# A minibinder against a Vibrio phage tail assembly protein

Let us begin with an arginine. On our target, a phage tail assembly protein from Vibrio, it sat where a pair of aspartates met a hydrophobic patch, offering a binder both a charged tip for hydrogen bonding and a long stem to lean against.

The target sequence: MTTDHLEQTFTLLKPLETISTVTVKPLSRESSLEIEPKGETFQQAEKEALVMASTGLNQEELDALSNPDWLTLYEASYHFYNQTGYQLVDSEQPETDTTVTLFFSGERQVEFELPTLKLTKMADKINDDIKRACFILANLTGLEEDEIMRLPLPDYRSLVVAATHFLTKPAVYFQ

The starting minibinder, 68 residues long: MRLVASLLGVKPRLFERYKAKILEEFPDEFREFAREQGLDRPEQLDNAVLLFIAKYRGSGSPIAEVFR

Folding the sequences together gives this model.
């Protein structure tokens, strides 16, 4: 098992005053909520916020990037933002397995409990989307809600994909 | 009621845009996917769309462009 998927480091084509390399890392689920697009797609300011959060660069440093370096850092930041842990390591997530591997959390394995009808009814009464998702995942995984919010976003997305299968497919597809 | 869309972070307007694009641009791929998942009945269409989003968003497939 390697750890080279956990981050990407780039040598800038045009170095900044004190910076010649930049490391891109995924956000936590919690941090990603500050980046969520207000409309249907990211606006430029939201793309910049994503890159700053993923690299630690400030606005002044970001504005000084050459455009090719900007595009490189944005693409890497967006891949960490948009992909599951499985996708980022070029692995296929099993659709029928109750075990999910968290590739960004030391390959921790999380065992899902199957959702009950009662759980779905309780979740349906929660009006806040973020709280509802956290409630569902906490009950299915046994993780605390604050643990879920602190997950690397790619690992959070892997849990969501697994939950989606259990919430949409009948039992025969899990035997 | 839309627990899965909520989990995926897909709001109703975005869901309808994705659904329309999937059916317009990748109808055969979607139909085969829905059949394979056992979600090919008319009342299961939205769940099949949600699973299709979950599978292809972030993937290397050309289908992923629907979600950018």
């Amino acid at each position: 098992m390697t750890t080279d998927h956990l981050e990407q480091t780039f040598t800038l084509l045009k170095p900044l005053e004190t910076i010649s390399t930049v490391t891109v890392k995924p956000l936590s689920r919690e941090s990603s909520l500050e980046i969520e697009p207000k409309g249907e797609t990211f606006q430029q300011a939201e793309k910049e916020a994503l890159v700053m959060a993923s690299t630690g660069l400030n606005q002044e440093e970001l504005d000084a990037l050459s455009n090719p370096d900007w595009l490189t850092l944005y693409e890497a930041s967006y891949h960490f933002y948009n992909q599951t842990g499985y996708q980022l390591v070029d692995s296929e997530q099993p659709e029928t397995d109750t075990t999910v591997t968290l590739f960004f959390s030391g390959e921790r394995q999380v065992e899902f409990e199957l959702p009950t009808l009662k759980l779905t009814k309780m979740a349906d009464k929660i009006n806040d989307d973020i709280k509802r998702a956290c409630f569902i995942l906490a009950n299915l995984t046994g993780l605390e809600e604050d643990e879920i919010m602190r997950l690397p976003l790619p690992d959070y997305r892997s849990l969501v994909v697994a939950a989606t299968h259990f919430l949409t497919k009948p039992a025969v597809y899990f035997q | 009621m839309r627990l899965v869309a909520s989990l995926l972070g897909v709001k109703p307007r975005l869901f309808e845009r994705y659904k329309a694009k999937i059916l317009e641009e990748f109808p055969d791929e979607f139909r085969e996917f829905a059949r394979e998942q056992g979600l090919d009945r008319p009342e299961q269409l939205d769940n099949a769309v949600l699973l299709f989003i979950a599978k292809y968003r972030g993937s290397g497939s050309p289908i992923a462009e629907v979600f950018r």

Every structure and binding effect described here was predicted by computation, and none was measured. Each candidate was made from the running best and compared with it, and all mutations were in the binder.

## Helices 3 and 4 and the adjoining loop

The first candidate, L51H, was predicted to impair binding. In binder helix 4, the leucine had rested against target T164, H165 and K169. With histidine, the binder could not be placed reliably, so we can only infer that a rigid, polar ring suited this surface less well.

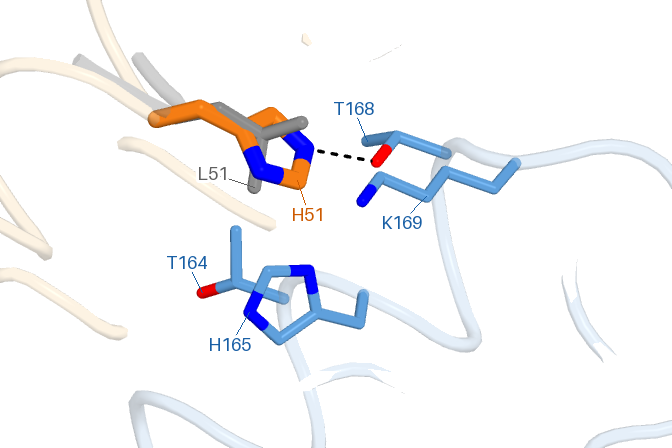
L51H near target T164, H165 and K169, with the old side chain gray, the new one orange and target residues blue. Only one of the repeated predictions is pictured each time, with dashes for its possible hydrogen bonds; the discussion ignores those that don't recur across predictions.

R13D with Q37E was computed to be unfavorable. Binder position 13 lost only a glancing contact with target E40. Binder Q37 had hydrogen-bonded to target E95 and K169; glutamate made a salt bridge with the lysine but brought negative charge close to E95, which lost its bridge to binder K55. Repulsion may have outweighed the new attraction.

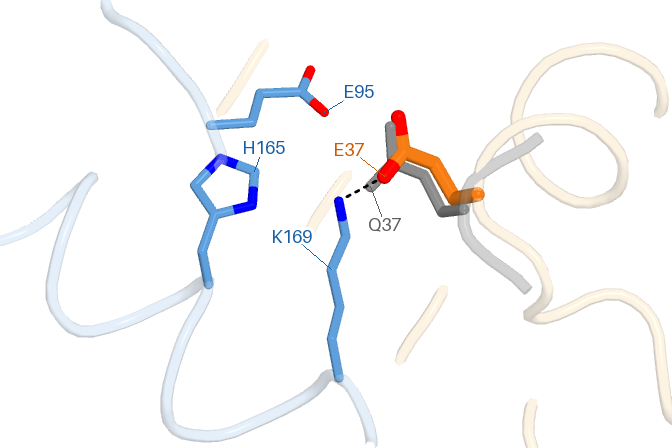
Q37E beside target E95, H165 and K169.

Next, G58A was predicted to destabilize the complex. This loop glycine had made a backbone hydrogen bond to target Q83, and one added methyl group left the binding arrangement uncertain. Perhaps the loop needed glycine's small size or backbone freedom.

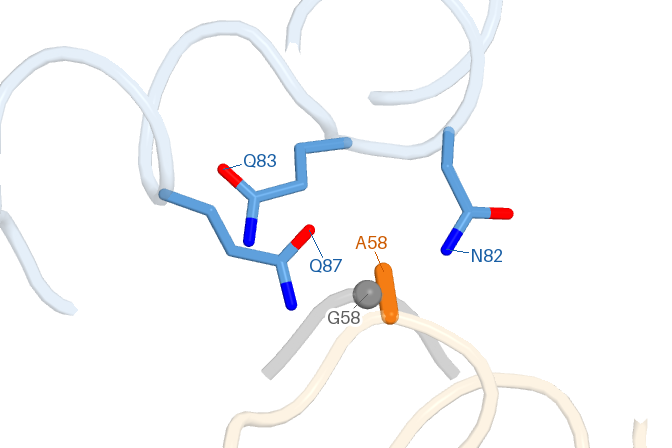
G58A beside target N82, Q83 and Q87.

## Helix 1 and the surrounding rim

L7D, L8Q and L39D together were predicted to impair binding severely. Binder L7 had nestled among target A133, L137 and V160, with binder L8 also on V160, while the loop leucine grazed target T168. No dependable complex emerged, plausibly because polar groups are costly to bury against a hydrophobic patch.

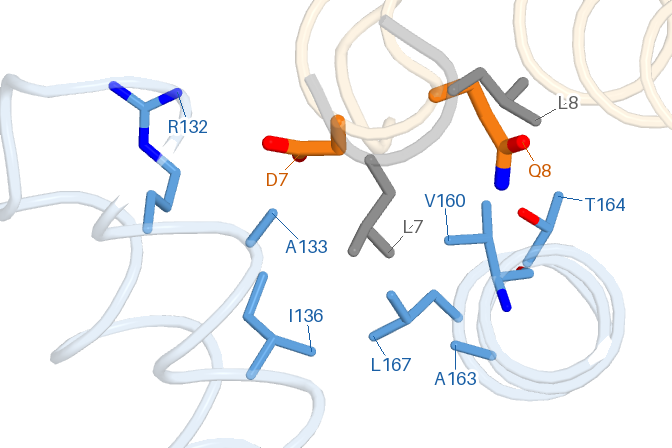
L7D and L8Q laid onto the earlier design's pose, near target A133, I136 and V160.

G58L was computed to be strongly unfavorable. Where glycine had bonded to target Q83, leucine gave no trustworthy placement. A greater penalty than alanine's suggested that bulk mattered in this loop.

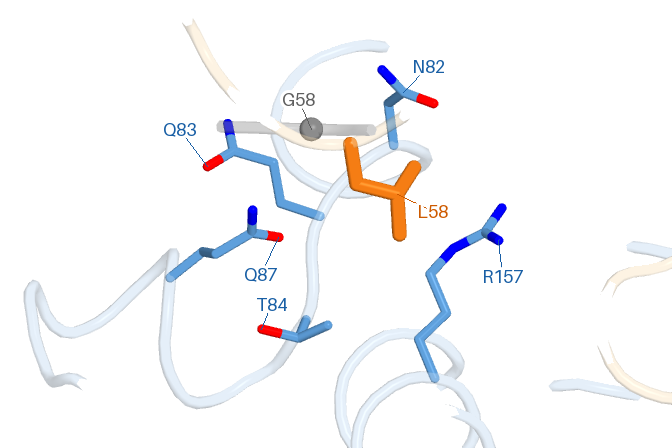
G58L among target N82, Q83, Q87 and R157.

With E36K, predicted binding was essentially unchanged. Either residue on binder helix 3 merely brushed target Y173, so the charge reversal probably had little to act on. The starting design remained the running best.

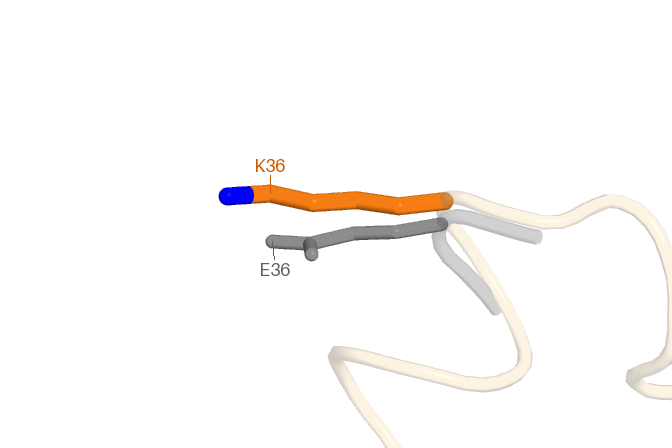
E36K, with no target residue close enough to draw.

The combination of L3I, K21R and F33M was predicted to improve binding. Binder L3 had contacted target T120, A123, D124 and R132; isoleucine, which branches nearer the backbone, kept the first two and reached hydrophobic I136. Binder R2 gained contact with target R132 and a hydrogen bond to the I126 backbone, while binder S6 traded its bond to target R132 for contact with D129.

Binder positions 21 and 33 had no lasting target contact before or after. L3I was therefore a tempting explanation, but it was never tested alone. All three mutations were carried forward.

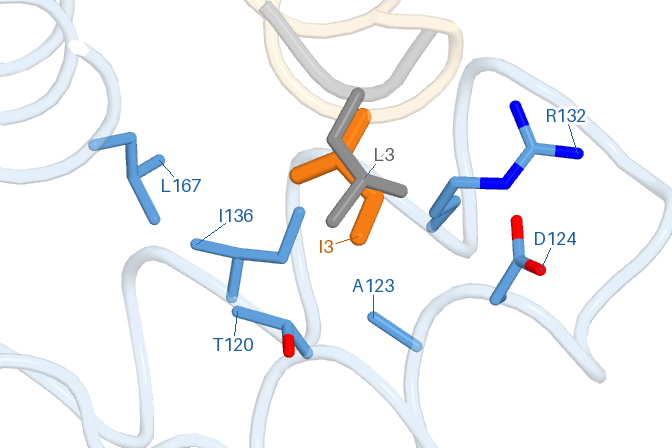
L3I among target T120, A123, R132 and I136.

For I3S, V4A and S6F, the computed effect was highly unfavorable. Binder I3 had covered target T120, A123 and I136, and binder V4 had covered target T164, L167 and T168. Both side chains shrank, while a large ring replaced the serine beside target D129. Lost hydrophobic packing was a likely cause, though no reliable structure could confirm it.

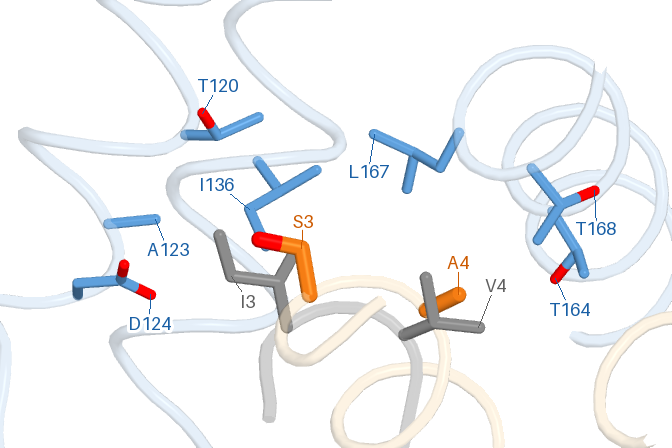
I3S and V4A near target T120, I136, T164 and L167.

S6L paired with Q37Y was predicted to destabilize the complex greatly. The leucine touched target D129, R132 and A133; the tyrosine kept a hydrogen bond to target E95 but lost the one to K169. Meanwhile, binder R2 lost its hold on target I126 and R132, and binder I3 left target A123. The bigger side chains may have made their contacts at the expense of others.

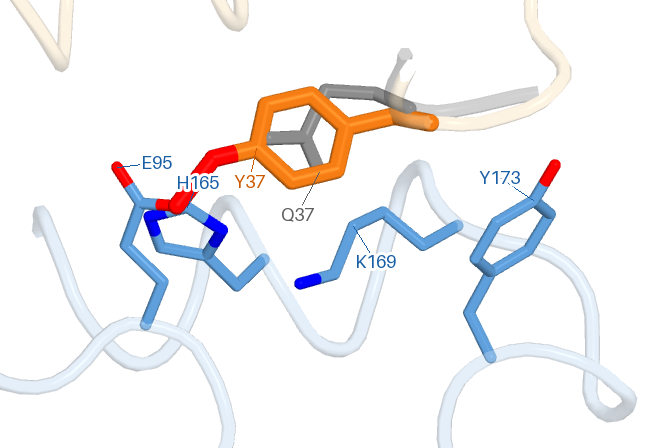
Q37Y beside target E95, K169 and Y173.

## Around target K169, and the binder's ends

L51A was predicted to impair binding. Leucine had lain against target H165 and K169, whereas alanine scarcely reached T168 and K169. Contacts appeared elsewhere, including binder Q37 with target Y173, but apparently did not compensate.

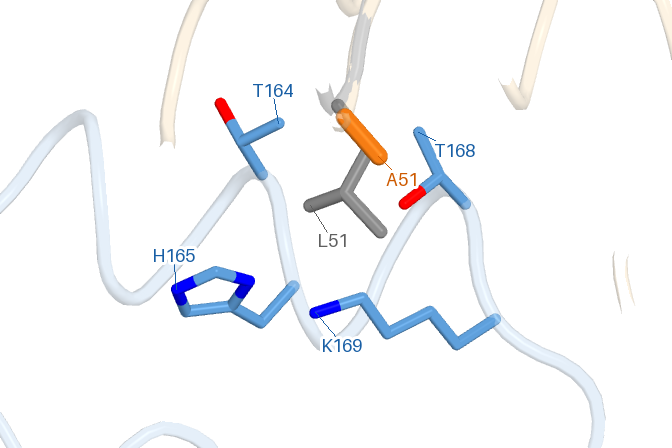
L51A near target H165, T168 and K169.

The candidate carrying R2E, L39F and R68E was computed to be unfavorable. Binder R2 had hydrogen-bonded to target N127 and the I126 backbone, and glutamate held no steady contact. The phenylalanine kept target T168 and added K169, while binder position 68 stayed marginal. Losing R2's bonds seemed the likeliest cost, although the mutations were not separated.

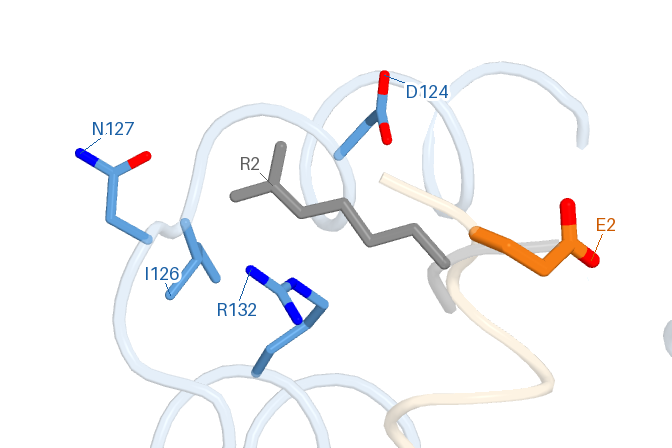
R2E near target D124, I126, N127 and R132.

Q37S together with L51A was predicted to stabilize the complex. Serine kept the hydrogen bond to target K169, gave up the one to E95 and settled against Y173. Alanine made only faint contacts, and binder L39 shifted from target T168 to P170. This pair entered the running best.

Recall that L51A alone had been unfavorable. Adding Q37S thus reversed the outcome, perhaps because two small side chains allowed a better fit around target K169. Whether serine would have helped with L51 retained went untested.

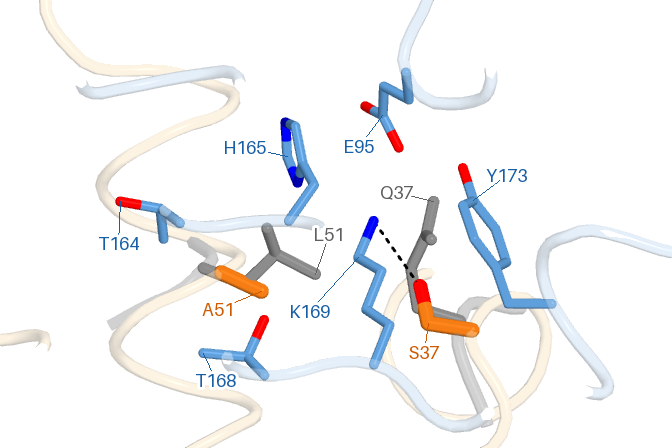
Q37S and L51A among target E95, H165, K169 and Y173.

A54T, G58L and R68V were predicted to impair binding sharply. On binder helix 4, threonine added target V161 to the existing T164 contact. The leucine met target N82, with its backbone bonding to Q87 instead of Q83, and the terminal valine lost arginine's packing against target Y78. Binder S37 also lost its bond to target K169. G58L was a natural suspect, given its earlier showing alone.

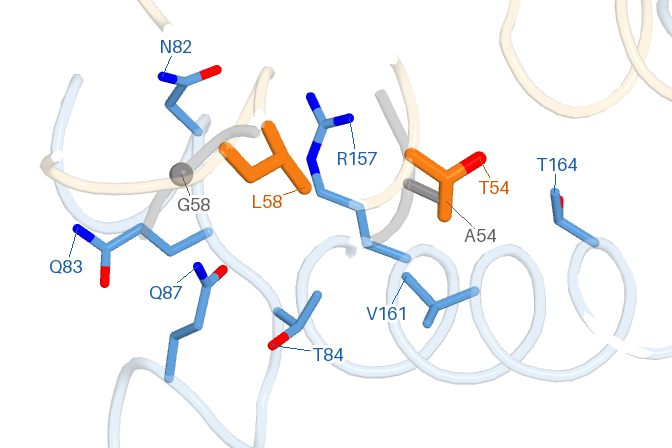
G58L and A54T near target N82, Q83, Q87, V161 and T164.

## The start of helix 1

A5L was computed to be favorable and joined the running best. Neither side chain steadily touched the target, so direct contacts did not explain the gain. Elsewhere, binder R2 regained its bond to the target I126 backbone, while binder N47 bonded to the backbone of target T168 and binder L50 leaned on that threonine. The binder may have settled slightly differently.

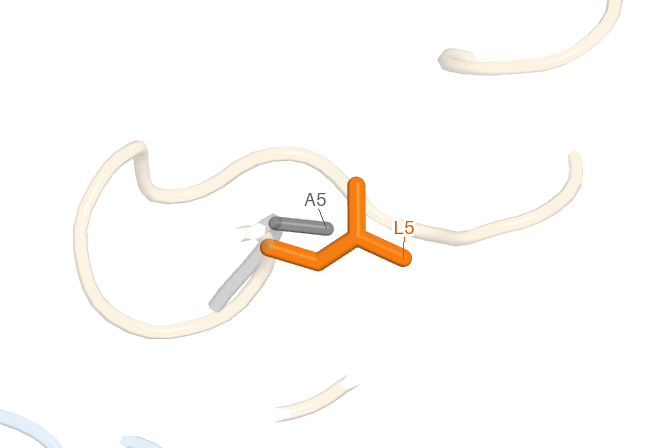
A5L, with no target residue near enough to show.

R2Y with S6Q was predicted to destabilize the complex markedly. Binder R2 had formed a salt bridge with target D124 and hydrogen bonds to the D124 and I126 backbones; tyrosine only skimmed target R132. Glutamine gained a hydrogen bond to that arginine, but binder L7 lost target I136. The new bond probably could not replace the lost polar network.

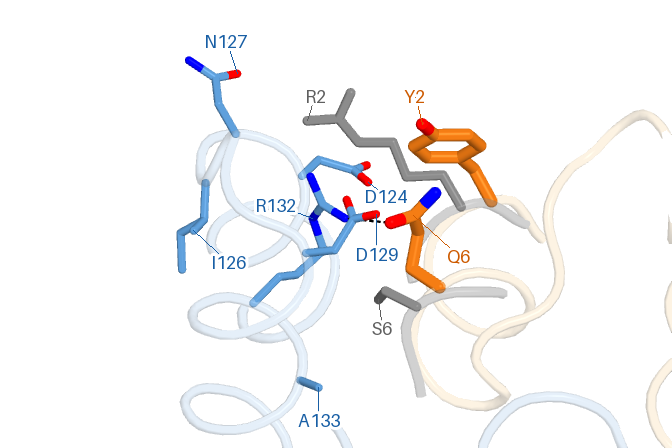
R2Y and S6Q near target D124, I126, D129 and R132.

## The whole interface

The best design overall carried L3I, A5L, K21R, F33M, Q37S and L51A. It was predicted to bind far better than the start, with a confidently modelled interface.

Its sequence: MRIVLSLLGVKPRLFERYKARILEEFPDEFREMARESGLDRPEQLDNAVLAFIAKYRGSGSPIAEVFR

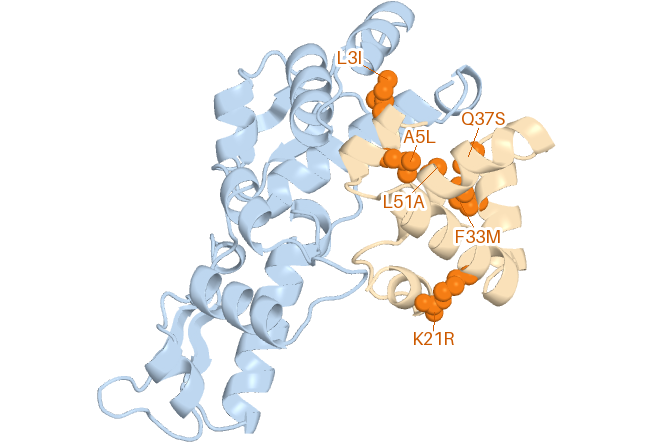
The final complex, with the target pale blue, the binder pale orange and side chains that differ from the start as orange spheres.

So what did this target want? The predictions favored a hydrophobic face on binder helix 1, with I3, V4 and L7 covering the target surface around I136, V160 and L167. Beside it, they favored binder R2 reaching target D124 and I126, and a small serine at position 6, though these lessons came from combined mutations.

Around target K169, they favored a small hydrogen-bonding residue at binder position 37, paired with alanine at 51. Binder N47 and L50 held target T168, binder R17 and K55 formed salt bridges with target E40 and E95, and glycine suited binder position 58.

The predictions argued against polar replacements on the hydrophobic face, giving up binder R2, placing an acid near target E95, trimming binder L51 on its own, and adding bulk at binder positions 6 or 58.